Student: The target is a DUF3883 domain-containing protein from Limosilactobacillus reuteri: MTGLQGEHFVMKYERNQLKGYKKLQHKIEQVSVTKGDGLGFDVLSFNTDGSEKHIEVKTTTDKKNTPFHISQNELLYSKEESSSYWLYRVYDLNGDPKIKKYHGNLENYFSFTPTSYISSEKETR

The starting nanobody, numbered sequentially, is: QVQLVESGGGSVQAGGSLRLSCAASGYLSDLALVAWFRQAPGKGDERVAVIFIRSGITNYADSVKGRFTISQDNAKNTVYLQMNSLKPEDTALYYCASVGRGGRPGGGVNWGQGTQVTVSS

This is the structural model for those sequences.
Amino acid sequence: MTGLQGEHFVMKYERNQLKGYKKLQHKIEQVSVTKGDGLGFDVLSFNTDGSEKHIEVKTTTDKKNTPFHISQNELLYSKEESSSYWLYRVYDLNGDPKIKKYHGNLENYFSFTPTSYISSEKETR
Amino acid sequence: QVQLVESGGGSVQAGGSLRLSCAASGYLSDLALVAWFRQAPGKGDERVAVIFIRSGITNYADSVKGRFTISQDNAKNTVYLQMNSLKPEDTALYYCASVGRGGRPGGGVNWGQGTQVTVSS
């Protein structure tokens, strides 16, 4: 699956970024290995000072500006835990994969368009 | 490292209620969030509910909205899942997870072992 391939690419990238920090490197974890991304992010990693990175991965085989889907929970998480939250856009997945990184509240970087609605019958008088 | 212990599972008839507990070994104030998950037979894991500890903001899976309520008791360092109007489809192993507050070294992600809930028709 494209999403799992993107997460594996990010796991390798983060392990490389922590070369020389073996204690932190060994703590990197793919927290979305079960179905769904239930905690609001996919990869737990670290800055070199030991502070946590909570990384959400959004993957495409296309270019970096390709729109992506985000849940209300993921957006809320980016606002509540902005100091730790990262979005990694993995793009050109089947060619030369690259990462564009965004730190903190996603409302600072993107415009959002609702794509689904919950319907309820109107009250009748 | 925070340890999580679930309790309160059991068997109940459809339409019944249960209250699950997720007891943390440390302070809830050191956590960013606590979430409840369930794993039904032959299905993948589903996040049922989440609470952001500092703000108290909650979110629910569509399948449980209006029936389940997540809450916190900071004095007891425990997060609860109140489950009302239970259906046979709610039968699962229920477990909690926590995320340490951001920016603190070693907080991490912690997983509980789970408590079984069985709902009979």
């Amino acid at each position: 699956m494209t999403g799992l391939q993107g997460e594996h690419f990010v796991m390798k990238y983060e392990r490389n970024q922590l070369k020389g920090y073996k204690k932190l490197q060994h703590k990197i974890e793919q927290v979305s290995v079960t179905k769904g991304d239930g905690l609001g992010f996919d990869v737990l990693s670290f800055n070199t000072d030991g502070s946590e990175k909570h990384i959400e991965v959004k993957t495409t085989t296309d270019k970096k500006n390709t729109p992506f889907h985000i849940s209300q929970n993921e957006l809320l998480y980016s606002k509540e835990e902005s100091s730790s939250y990262w979005l990694y856009r993995v793009y050109d997945l089947n060619g030369d994969p690259k990462i564009k990184k965004y730190h903190g509240n996603l409302e600072n970087y993107f415009s959002f368009t609702p794509t689904s609605y919950i319907s309820s019958e109107k009250e009748t008088r | 490292q925070v340890q999580l212990v679930e309790s309160g599972g059991g068997s109940v008839q459809a339409g019944g209620s249960l209250r699950l507990s997720c007891a943390a070994s440390g302070y809830l104030s050191d956590l960013a969030l606590v979430a409840w998950f369930r794993q039904a037979p032959g299905k993948g894991d589903e996040r049922v509910a989440v609470i952001f500890i500092r703000s108290g903001i909650t979110n629910y899976a569509d399948s449980v909205k209006g029936r389940f309520t997540i809450s916190q008791d900071n004095a007891k360092n425990t997060v609860y899942l109140q489950m009302n109007s239970l259906k046979p489809e709610d039968t699962a192993l229920y477990y909690c997870a926590s995320v340490g507050r951001g920016g603190r070294p070693g907080g991490g992600v912690n997983w509980g072992q789970g408590t079984q809930v069985t709902v009979s028709s």

Tutor: Every structure and binding outcome here is a computed prediction, not a measurement.

Student: What does R104->L do in the binder's CDR3?

Tutor: R104 has no steady contact with the target, yet the variant is less likely to bind, by the model. It has no reliable pose, and the contacts do not explain why.

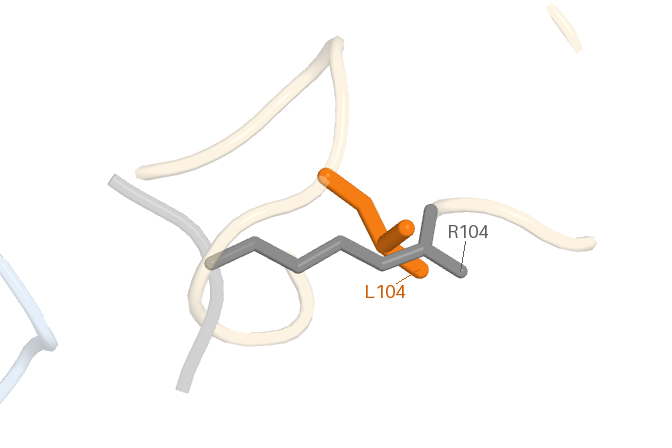
R104->L is overlaid on the parent's pose, old side chain gray and new orange, with no target residue (otherwise blue) near enough to draw. Dashes in these pictures mark polar contacts in a single prediction; the discussion ignores those that don't recur across predictions.

Student: What about G103->S, R104->S and G108->S together in CDR3?

Tutor: Only G108 has a steady contact, a backbone hydrogen bond to target E52. The model rates this variant less likely to bind and cannot place it with confidence. Losing glycines may restrict the loop's shape, but no single substitution can be blamed.

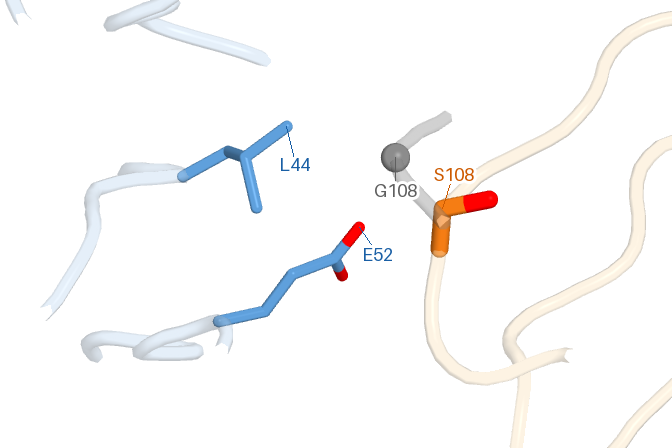
G108->S is shown with target L44 and E52.

Student: And F52->G in CDR2, with G102->S in CDR3?

Tutor: Binder F52 rests against L76 and Y77 on a target helix, while G102 grazes target E81 and S84. Predicted binding becomes less likely, with no dependable pose. Removing the ring probably sacrifices hydrophobic packing, though the serine may also contribute.

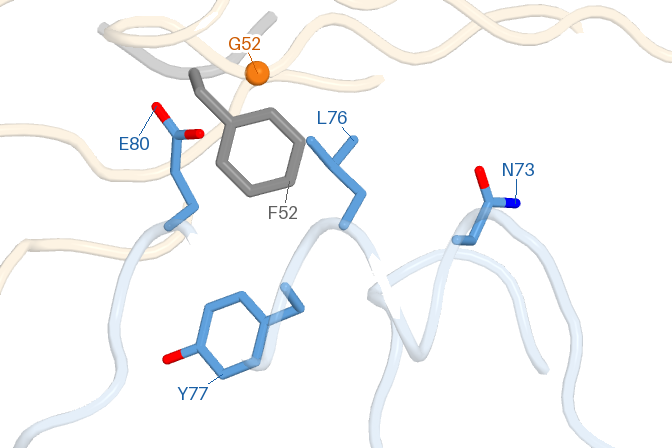
F52->G is shown with target N73, L76, Y77 and E80.

Student: Suppose we combine I57->A in CDR2 with G103->R.

Tutor: I57 lies against target L76, and G103 has no steady partner. This variant is far more likely to bind, by the model, and becomes the parent. A57 now sits against target E80, while R103 hydrogen-bonds to the backbone of target D49 and lies along G50 and S51. Elsewhere, binder F52 reaches target E81, binder R54 bonds to the backbone of target E80, and binder D62 meets target I118. Arginine's reach and charge plausibly suit the acidic loop, but the two substitutions share the credit.

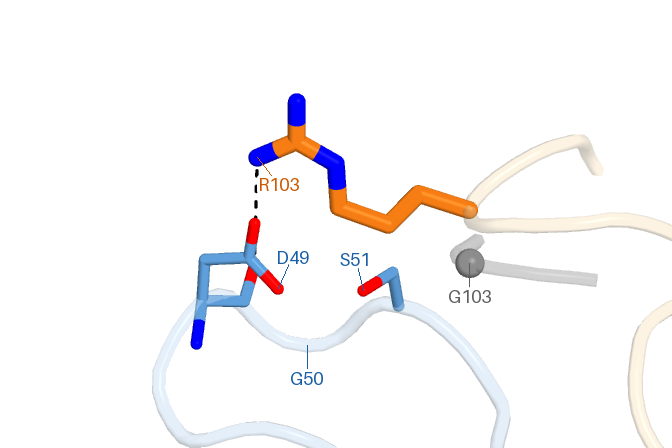
G103->R is shown with target D49, G50 and S51, the old binder overlaid on the new pose.

Student: On that parent, what about A32->D in CDR1, S55->R in CDR2 and G102->I?

Tutor: A32 touches target E81, S55 hydrogen-bonds to target E80, and G102 now shares a backbone-to-backbone hydrogen bond with target E52. The model finds binding far less likely and offers no trustworthy pose. Aspartate could repel E81, and branched isoleucine could disturb the backbone pairing.

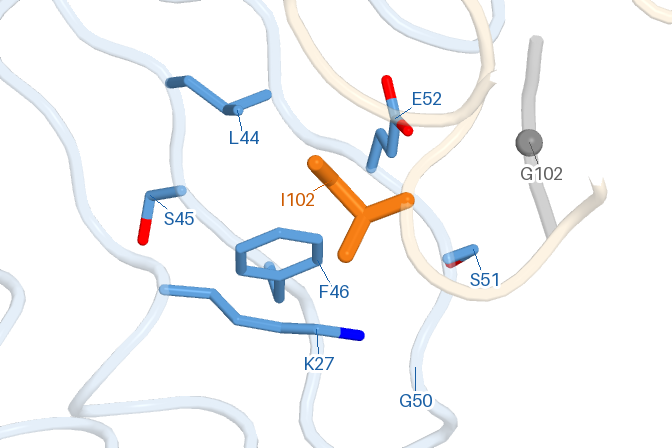
G102->I is overlaid on the parent's pose near target L44, G50, S51 and E52.

Student: How does S55->K fare alone?

Tutor: It replaces the serine that hydrogen-bonds to target E80. The variant is predicted to be more likely to bind, so it is the new parent. K55 lies against E80. A positive side chain may suit this acidic spot, although no salt bridge is evident.

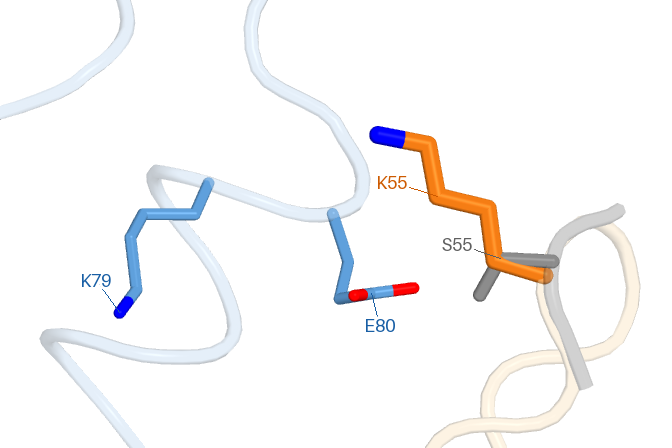
S55->K is shown with target K79 and E80.

Student: Next, L33->I in CDR1, F52->L and G108->S?

Tutor: L33 contacts target Y77, F52 covers target L76, Y77 and E80, and G108 bonds to target E52. By the model, this combination is far less likely to bind, and its placement is uncertain. The first two substitutions preserve hydrophobicity but alter shape, which may matter against the helix. The lost glycine is another suspect.

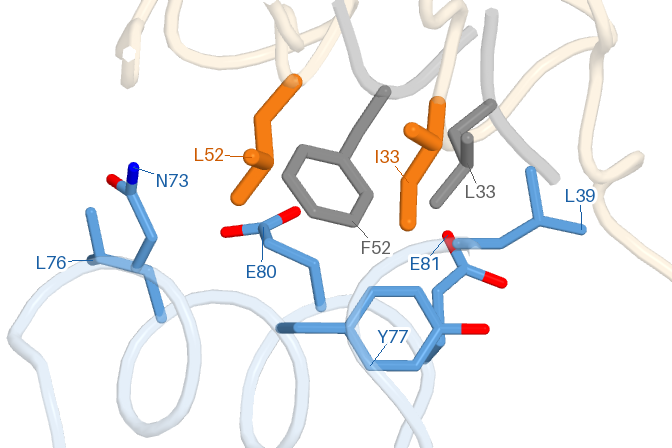
F52->L and L33->I are shown with target residues including L76, Y77 and E80.

Student: What happens with R101->K and G102->P in CDR3?

Tutor: R101 leans on target E81, and G102 pairs with the backbone of target E52. Binding is far less likely in the prediction, and no convincing pose emerges. Proline lacks an amide hydrogen and restricts the backbone, so it may break that pairing. Lysine keeps the charge, but its effect is not isolated.

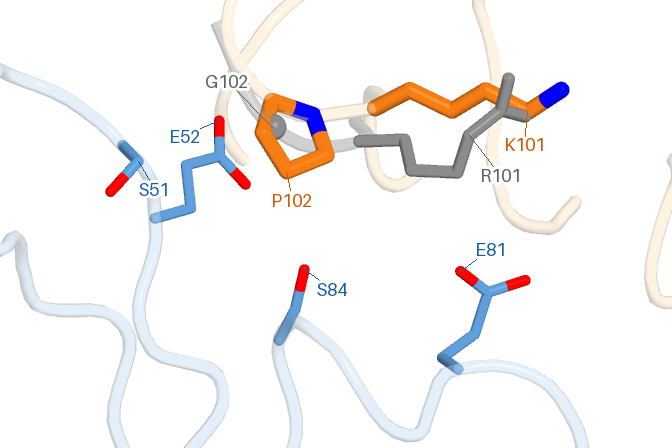
G102->P and R101->K are shown with target S51, E52, E81 and S84.

Student: And L33->W, V50->T in CDR2, and G108->N?

Tutor: L33 meets target Y77, V50 brushes target N73, and G108 has its bond to target E52. The model judges the variant far less likely to bind and settles on no clear pose. Tryptophan may be too bulky, or the loop may need its glycine.

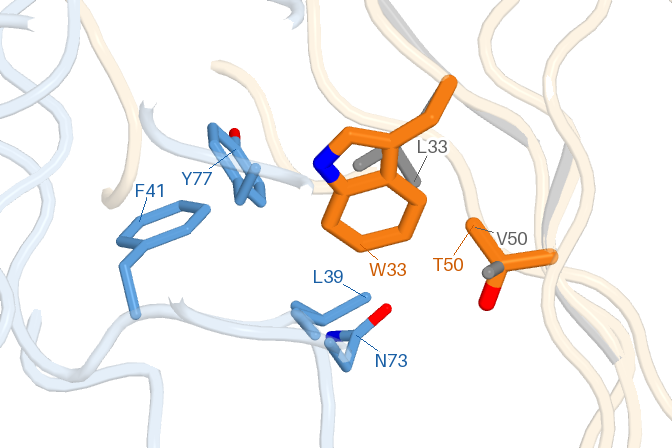
L33->W and V50->T are overlaid on the parent's pose with target L39, F41, N73 and Y77.

Student: What about F52->Y with A97->L, at the base of CDR3?

Tutor: F52 sits on target L76, Y77 and E80, while A97 only just reaches target L39. This pair is far less likely to bind, by the model, with no reliable pose. Both substitutions add bulk, so crowding at either site is plausible.

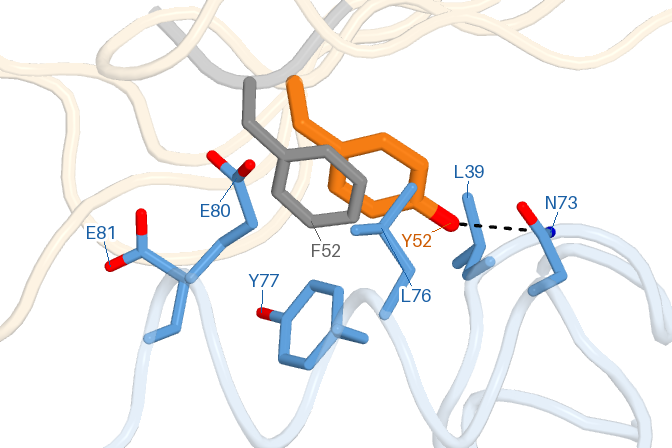
F52->Y is shown with target residues including N73, L76, Y77 and E80.

Student: What if we reverse a charge with R101->E?

Tutor: R101 rests against target E81. The prediction makes this variant less likely to bind. E101 puts a negative charge near E81, and repulsion probably rearranges the loop. Binder R103 leaves target D49, G50 and S51 for S83. New contacts from binder P105 to target G50, and from binder G107 to target E52, apparently do not compensate.

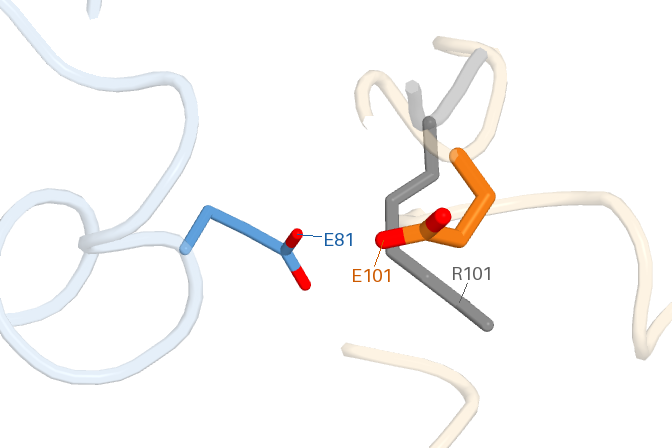
R101->E is shown with target E81.

Student: Does L31->F in CDR1 change anything?

Tutor: L31 makes no lasting target contact. The variant is about as likely to bind as the parent, by the model, so the parent stays. F31 finds no steady partner either. Binder D45 gains a salt bridge to target K35, which binder Y95 also touches, and R103 trades its bond to the backbone of target D49 for a salt bridge with that residue. These shifts bring no clear net benefit.

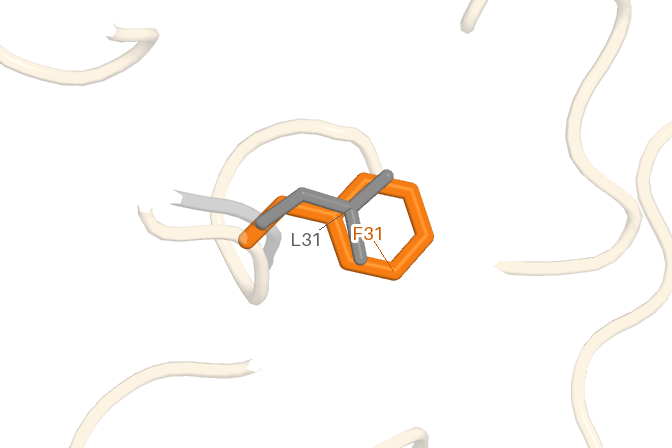
L31->F is shown, with no target residue near enough to draw.

Student: And G100->A in CDR3?

Tutor: G100 lightly touches target E52 and H54. With just one added methyl group, the variant is predicted to be far less likely to bind. A100 makes the same faint contacts, so they do not explain the drop. Perhaps the loop needs a backbone shape that glycine adopts more easily.

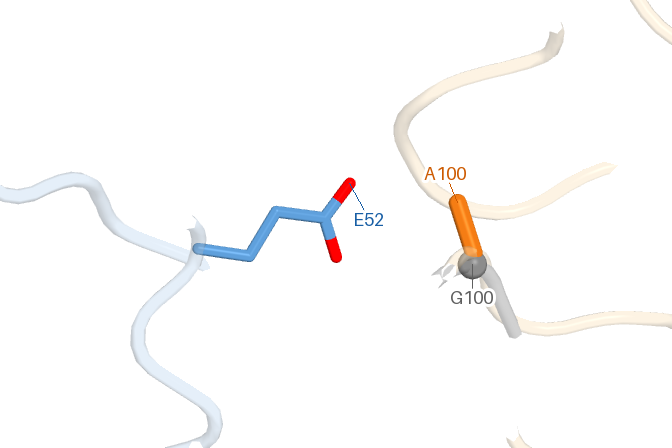
G100->A is shown with target E52.

Student: What about L31->F together with I53->T and K55->S in CDR2?

Tutor: Neither L31 nor I53 steadily touches the target, while K55 lies against target E80. The model rates this variant more likely to bind, and it becomes the parent. S55 regains its hydrogen bond to E80, but F31 and T53 have no steady contacts. L31->F alone was neutral and lysine earlier outperformed serine, so T53 or the combination may help indirectly. The contacts cannot settle it.

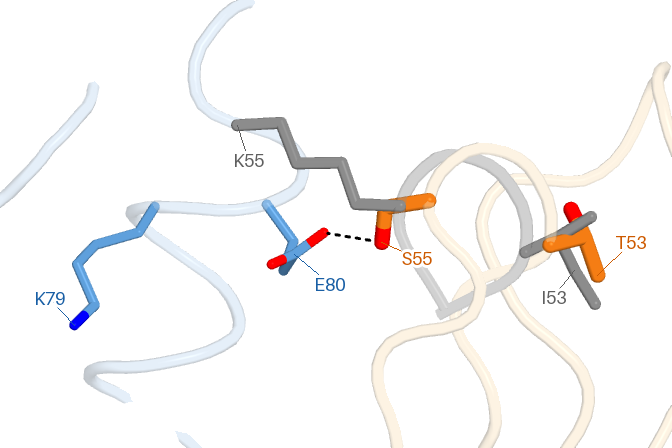
K55->S and I53->T are shown with target K79 and E80.

Student: How about G102->Y and R103->H?

Tutor: G102 pairs with the backbone of target E52, and R103 runs along target D49, G50 and S51. Binding is far less likely, according to the model. Y102 touches target S51, S83 and S84 but lacks the backbone bond, and H103 retains only S51. Binder R47, A57 and D62 also lose packing against target N73, E80 and I118, respectively. The altered loop seems to shift the wider interface.

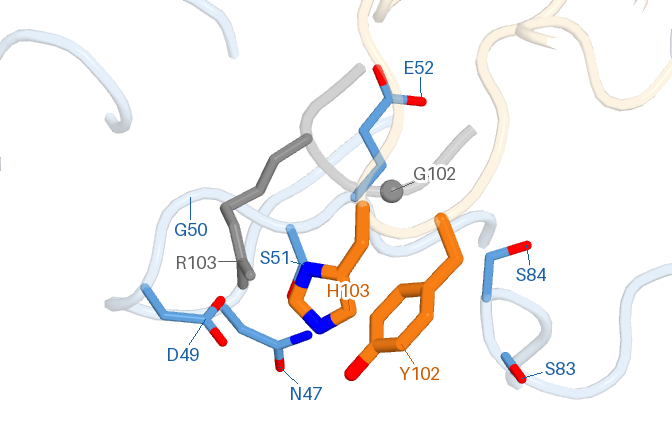
G102->Y and R103->H are shown with target residues including D49, S51, E52, S83 and S84.

Student: And L33->F with G102->S?

Tutor: L33 contacts target Y77, and G102 has its backbone bond to target E52. The variant is far less likely to bind, by the model, and lacks a credible pose. The ring may fit poorly beside Y77, or even serine may disturb the loop.

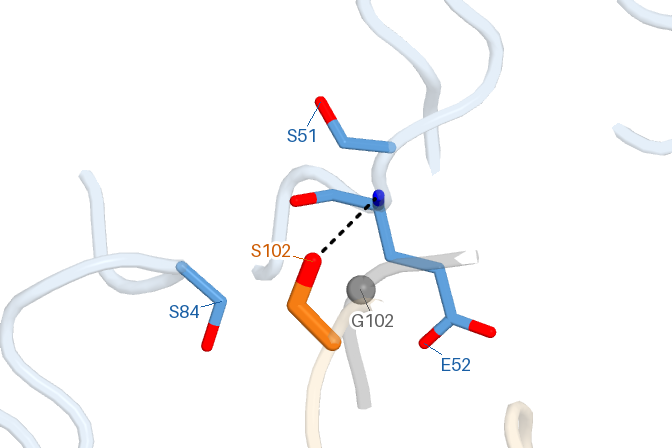
G102->S is shown with target S51, E52 and S84.

Student: Which design comes out best overall?

Tutor: The one carrying L31->F, I53->T, I57->A and G103->R, with serine restored at position 55. It is predicted to be far more likely to bind than the start, with a confidently modelled interface. Its sequence is: QVQLVESGGGSVQAGGSLRLSCAASGYLSDFALVAWFRQAPGKGDERVAVIFTRSGATNYADSVKGRFTISQDNAKNTVYLQMNSLKPEDTALYYCASVGRGRRPGGGVNWGQGTQVTVSS

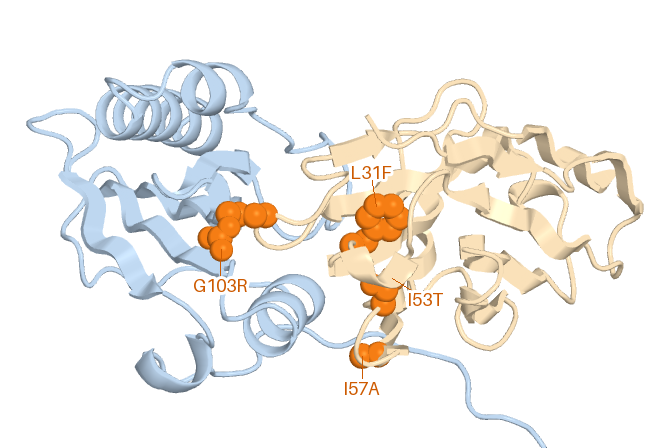
The final complex shows the target in pale blue, the binder in pale orange and side chains differing from the start as orange spheres.

Student: So what does this target want from a binder?

Tutor: The predictions favor hydrophobic cover for two patches. Binder F37, V99, V109 and W111 gather around target L39, while binder L33 and F52 meet the helix bearing target L76 and Y77.

They also favor positive or hydrogen-bonding side chains near the target's acids. Binder R47 forms a salt bridge with target D37 and a hydrogen bond with N73, and binder R54 forms a salt bridge with target E81. Binder S55 bonds to target E80, where lysine also works. Small A57 beside target E80 and long R103 along target D49 to S51 are favored as a pair.

In CDR3, the predictions favor glycine at 100, and probably at 102 and 108, whose backbones bond to target E52. They argue against a negative charge at binder 101, near target E81, and against leucine at 104. Every variant changing binder L33, F52, G102 or G108 fares worse, so these are best kept, although none is changed alone.